User: How does this 68-residue minibinder sit on its target, a bacterial PAS domain-containing protein?

Target: MTQRPLELILARNLMSALSTPAFLVDEGGLLVFYNEAAGMLLGKRFEELGTVGPQEWGSLFGPFDENGEPIPYDELPLVTAVRGGRPAHAELTVRSTDGTHHEVEVSAFPIQTPHGSQGAIAVFWPTANGNGAEPA

Starting design: SPAELRRRVMARKVYVVLRVLRANKAEILRALENGGGLSEQTKEAIRTFIRLVEALQAHIRARLARLQ

This is the structural model for those sequences.
């Protein structure tokens, strides 16, 4: 924890209090944390997965576009927010470990400091519920 | 109708998120105001966090408006 900027520590603590699914990545896209609501959406608790790189979390949860295709890494809202330093929004589909697909709106917000981006937080909002359970 | 029920459930969830953001912002602002012992680096990190919370609030308020 002493290796993380205070901004990321504060963001993680906020996310633990949120009832909506949320993801936190560092400036390189490494998954720092996701909250319990996200764990329920994805079917795997963060404590079971741990800190993983974008190839791993992307492969596990396969965000897909409206055509059902995997979204390229450079087009993911979290990545565009980190790199662009501005909020990014998209509608996409995630897959949980039990095979359930969830259509969500994702909003990613960079954690911007005078010294550059420290990462980004993404929040997820279900948009359709014909296929899956909503987070509690 | 089922669609109206789902919209109302989502609106309540969005409202709860806004309440959490407001409470966290208020708590952090109080810490900043009482921050005579805090370094300038710590104060700037807190200000960065407050800006993040404000961006989330603005987005989530817009989402709530679309649900109503």
């Amino acid at each position: 924890m002493t290796q993380r900027p205070l901004e990321l520590i504060l963001a993680r603590n906020l996310m633990s209090a949120l009832s909506t699914p949320a993801f936190l990545v560092d400036e390189g896209g490494l998954l720092v944390f996701y909250n319990e609501a996200a764990g329920m959406l994805l079917g795997k608790r963060f404590e079971e997965l741990g800190t993983v790189g974008p190839q791993e979390w992307g492969s596990l949860f396969g965000p897909f576009d409206e055509n059902g295709e995997p979204i390229p890494y450079d087009e993911l809202p979290l990545v565009t927010a980190v790199r662009g330093g501005r909020p990014a929004h998209a509608e996409l589909t995630v897959r949980s470990t039990d095979g359930t697909h969830h259509e969500v709106e994702v909003s990613a917000f960079p954690i911007q400091t005078p010294h550059g981006s420290q990462g980004a937080i993404a929040v997820f909002w279900p948009t359709a519920n014909g296929n899956g359970a909503e987070p509690a | 109708s089922p669609a109206e029920l789902r919209r109302r459930v989502m609106a309540r969830k969005v409202y709860v998120v806004l309440r959490v953001l407001r409470a966290n912002k208020a708590e952090i602002l109080r810490a900043l105001e009482n921050g005579g012992g805090l370094s300038e680096q710590t104060k700037e990190a807190i200000r960065t966090f407050i800006r993040l919370v404000e961006a989330l609030q603005a987005h989530i308020r817009a989402r709530l408006a679309r649900l109503q």

Advisor: It rests on two helices. In the first, binder M10, V14 and V17 lie against target W125, while V20, L21 and N24 cover target L14, A17 and L18. The second runs from the target's N-terminal helix across strand residues F109, I111 and I121, ending in salt bridges from binder R63 and R66 to target E105. All structures and binding outcomes here are computational estimates, with no measurement behind them.

User: What does F49→P do in the binder's second helix?

Advisor: Predicted affinity is lower. Binder F49 lies against target L10, A11 and L14, and the proline design cannot be placed reliably. Proline removes the ring and probably strains the helix. The start remains the running best.

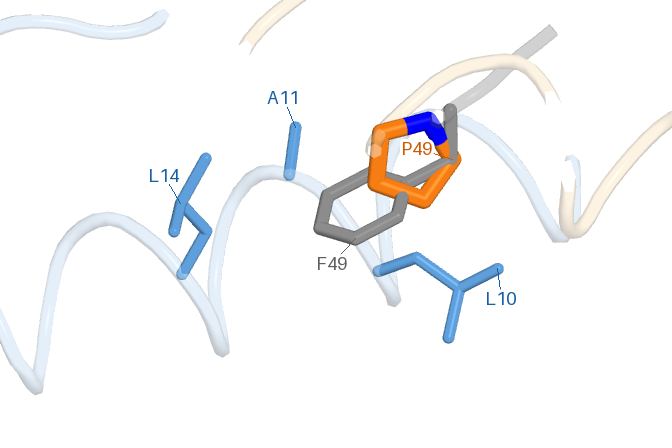
F49→P beside target L10, A11 and L14, with the old side chain gray, the new one orange and target residues blue. In every panel, a dashed line is a polar contact in that particular model; the text goes by what most predictions agree on, which may be fewer bonds.

User: And V17→F, in the first helix?

Advisor: The modelled interface improves greatly. Valine touches target T20 and W125; phenylalanine keeps both and reaches L18 and V123 too. The larger ring seems to fill a hydrophobic hollow between loop and strand. This design becomes the running best.

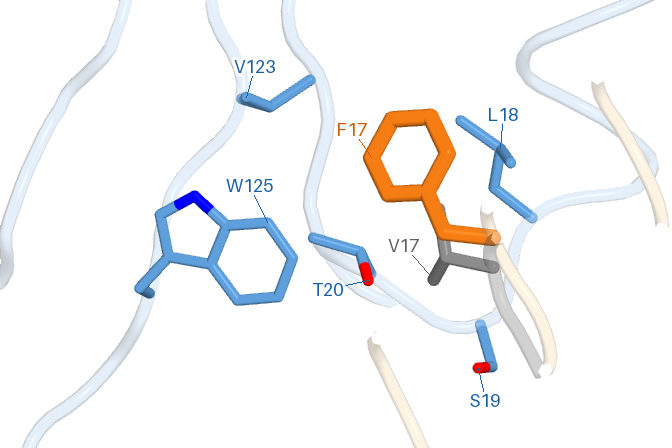
V17→F among target L18, T20, V123 and W125.

User: What about F17→M?

Advisor: Predicted affinity is much lower, so F17 stays. Methionine still meets target L18, T20 and W125 but misses V123. A flexible chain apparently fills this space less well than a flat ring.

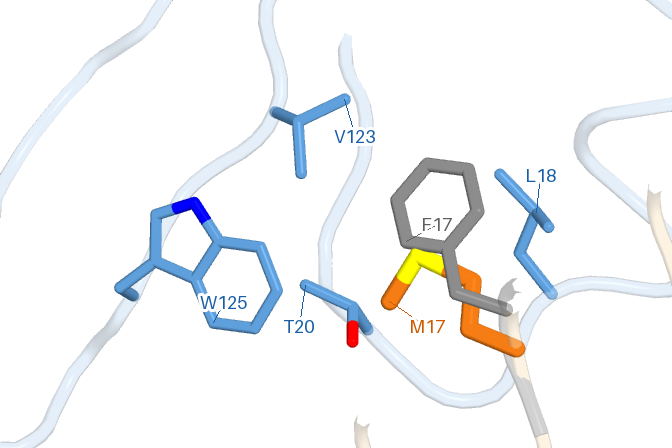
F17→M with target L18, T20, V123 and W125.

User: How does F49→L fare?

Advisor: It is predicted to be severely damaging. Without the ring against target L10, A11 and L14, no dependable binding arrangement emerges. Leucine is hydrophobic and suits helices, which suggests that size and shape also matter here.

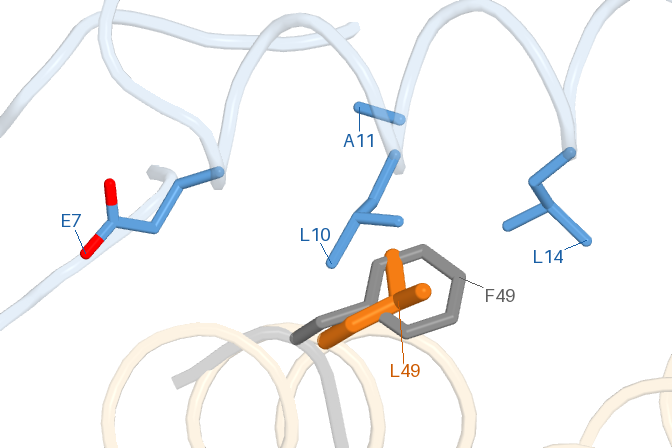
F49→L near target E7, L10, A11 and L14.

User: What happens with R6→G + V20→A?

Advisor: This design is far less likely to bind, by the model. In the first helix, binder R6 only grazes target A128, and glycine has no lasting contact. V20 sits against target A17 and L18, whereas alanine merely brushes them and L14. A hydrogen bond from binder R51 to the backbone of target Q112 also disappears. Thinner packing or a looser helix could be responsible, but the mutations are not separated.

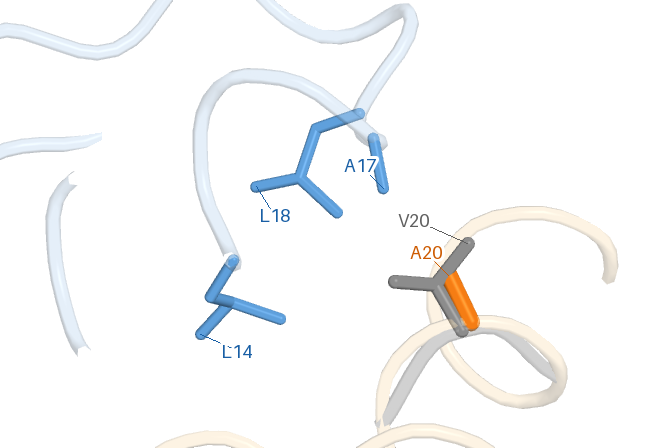
V20→A beside target L14, A17 and L18.

User: And T48→H + R63→V, both in the second helix?

Advisor: The modelled interface deteriorates sharply. In the running best, T48 contacts target E7, I111 and T113, while R63 pairs with target E105 and leans on W125. The new design has no trustworthy placement. Valine cannot form the salt bridge and histidine may crowd its neighbours, so either could contribute.

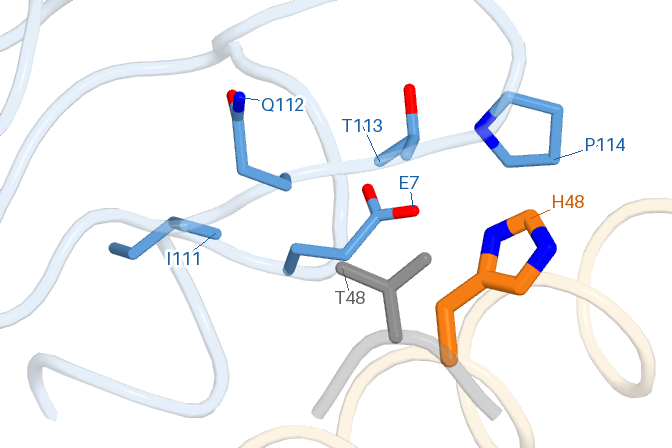
T48→H with target E7, I111, T113 and P114.

User: What does L52→K do?

Advisor: Predicted affinity is far lower. From the second helix, L52 rests on target I111 and I121, and with lysine the binder's position becomes uncertain. Burying a charge against these hydrophobic strand residues is probably costly.

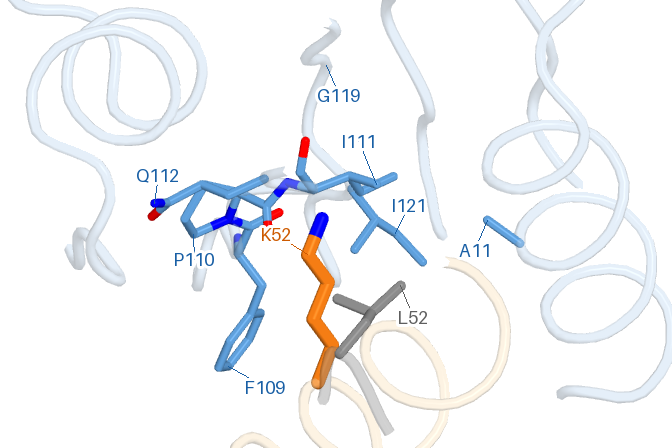
L52→K laid onto the earlier design's pose, near target F109, I111 and I121.

User: How about K13→Y, in the first helix?

Advisor: The mutation is predicted to be strongly damaging. Lysine skims target W125, while tyrosine settles against target S19, and binder R51 loses its hydrogen bond to target Q112. These modest shifts do not clearly explain so large a drop.

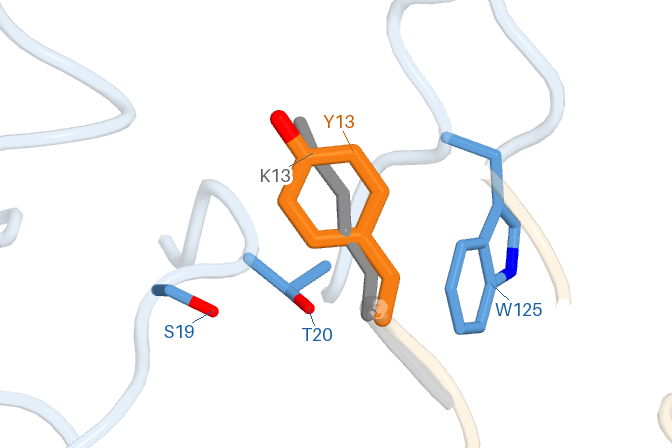
K13→Y near target S19, T20 and W125.

User: And T48→Q + A55→M?

Advisor: By the model, binding is much less likely. Binder Q48 keeps target T113 and adds P114 but gives up E7 and I111. Further along that helix, M55 retains alanine's contact with target F109 and adds P87. The binder's R51 hydrogen bond goes too. The longer side chains may fit poorly, though neither can be blamed alone.

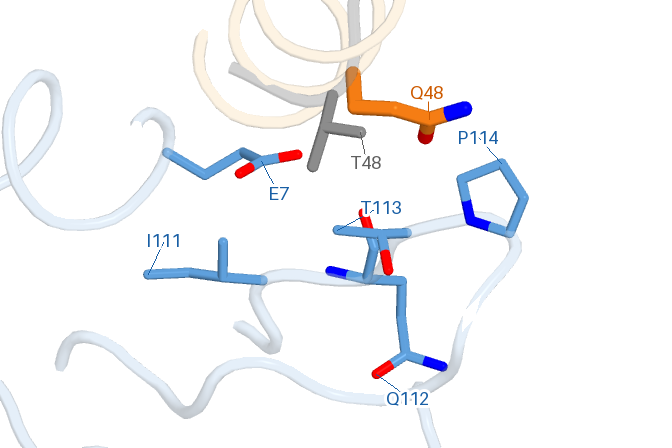
T48→Q with target E7, I111, T113 and P114.

User: What comes of N24→L + F49→Y?

Advisor: The modelled interface deteriorates badly. Binder L24 keeps asparagine's contact with target L14 and adds A17, while Y49 holds target L10 and L14 but loses A11. Nearby, binder L52 and V53 move onto target L14 as L21 leaves it, and L52 lets go of target I111. Tyrosine's hydroxyl may unsettle this nonpolar patch, but L24 could contribute.

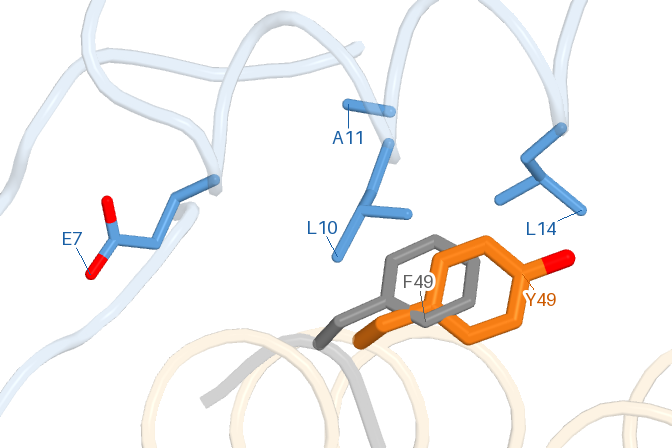
F49→Y beside target L10, A11 and L14.

User: And F49→G + A55→G?

Advisor: Predicted affinity is much lower. Binder F49 covers target L10, A11 and L14, and A55 touches target F109; with two glycines, no convincing complex forms in the model. Both lost packing and a floppier second helix are plausible causes.

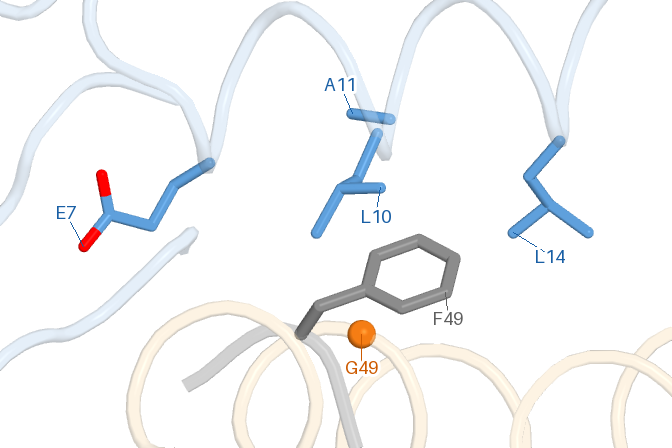
F49→G near target L10, A11 and L14.

User: What about V20→N?

Advisor: It is predicted to be highly damaging. Valine lies on target A17 and L18, and asparagine leaves the binding arrangement unresolved. Although similar in size, a polar amide probably suits this greasy surface poorly.

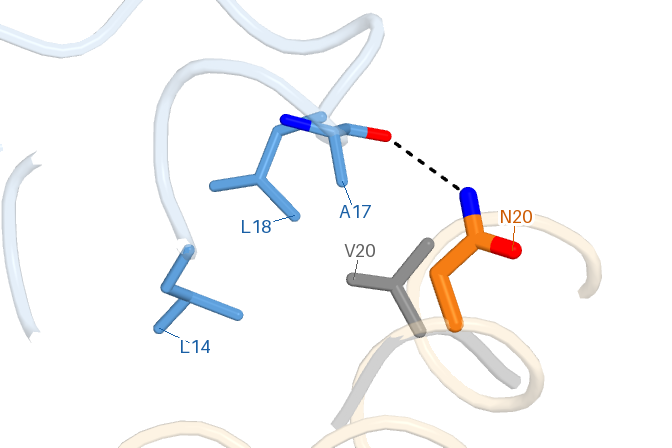
V20→N with target L14, A17 and L18.

User: How does F17→I compare?

Advisor: The design is far less likely to bind, by the model. Isoleucine touches only target T20 and W125, as valine does, losing L18 and V123. It seems to lack the ring's reach. The running best still carries V17→F alone.

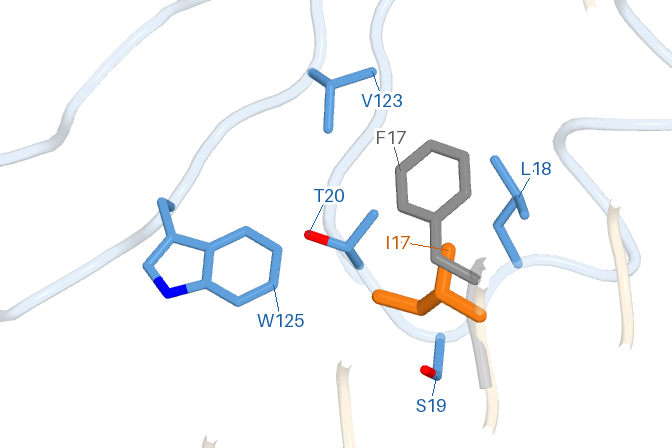
F17→I among target L18, T20, V123 and W125.

User: And Y15→R + I28→N, both in the first helix?

Advisor: Predicted affinity is higher, and both mutations join the running best. Neither residue at binder position 15 holds a steady target contact, and N28 only brushes target L10, where isoleucine sits firmly. The contacts do not explain the gain. Binder R51 also loses its hydrogen bond to target Q112, suggesting that this bond is dispensable.

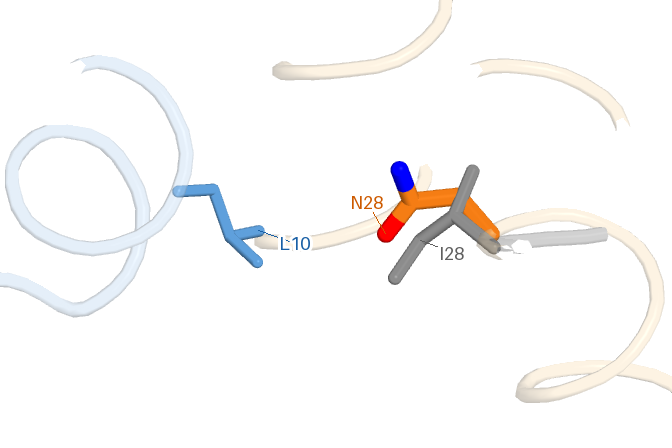
I28→N beside target L10.

User: What does F17→Y + V53→M do?

Advisor: The modelled interface deteriorates greatly, so neither is kept. Binder Y17 retains target T20 and W125 but loses L18 and V123. In the second helix, M53 presses on target L14, which valine only grazes, while T48 gains target I111 and R66 bridges to target E105. The hydroxyl may keep the ring out of its hollow, though methionine's share is unknown.

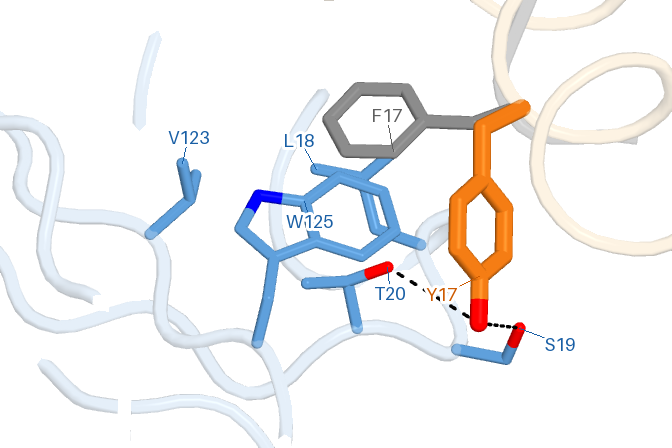
F17→Y with target L18, T20, V123 and W125.

User: And I60→G, in the second helix?

Advisor: This is predicted to be advantageous, and it becomes the running best. Isoleucine lies against target W125, and glycine gives up that contact. However, binder H59 gains a hydrogen bond to W125, and binder R66 a salt bridge to target E105. Removing bulk may let these neighbours settle, outweighing glycine's usual cost in a helix.

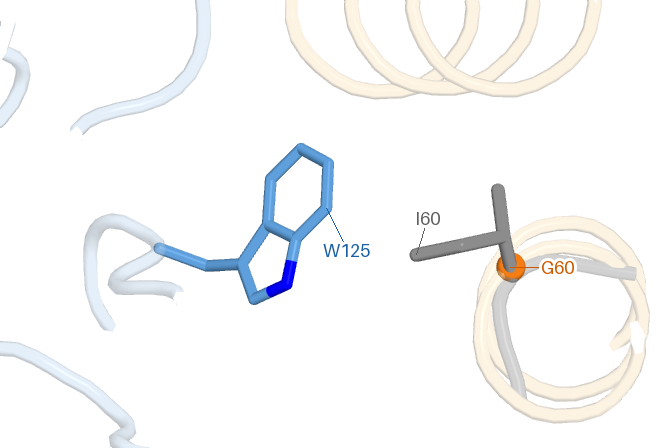
I60→G beside target W125.

User: Which design is best overall?

Advisor: It carries Y15→R + V17→F + I28→N + I60→G: SPAELRRRVMARKVRVFLRVLRANKAENLRALENGGGLSEQTKEAIRTFIRLVEALQAHGRARLARLQ

Its predicted affinity is much higher than the start's, and its interface is modelled with confidence.

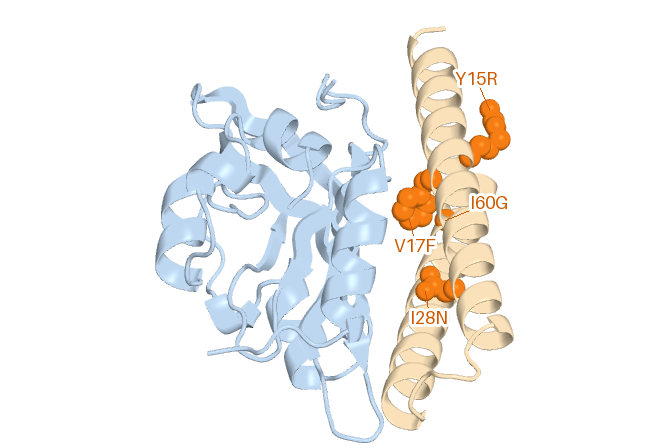
The whole final complex, with the target pale blue, the binder pale orange and side chains that differ from the start as orange spheres.

User: So what does this target want from a binder?

Advisor: The predictions favor a hydrophobic face anchored by two phenylalanines: binder F17 against target L18, V123 and W125, and binder F49 against target L10, A11 and L14. They also favor aliphatic side chains nearby, with binder V20 on target A17 and L18, and binder L52 on target F109, I111 and I121. At the polar edge, binder R63 and R66 pair with target E105, and binder H59 hydrogen-bonds to target W125, with glycine preferred over isoleucine at position 60.

They argue against replacing either ring with the nonaromatic residues tried, and against asparagine at binder position 20 or lysine at 52. Tyrosine at either anchor and larger residues at 48 also look unfavorable, though that evidence comes only from paired mutations.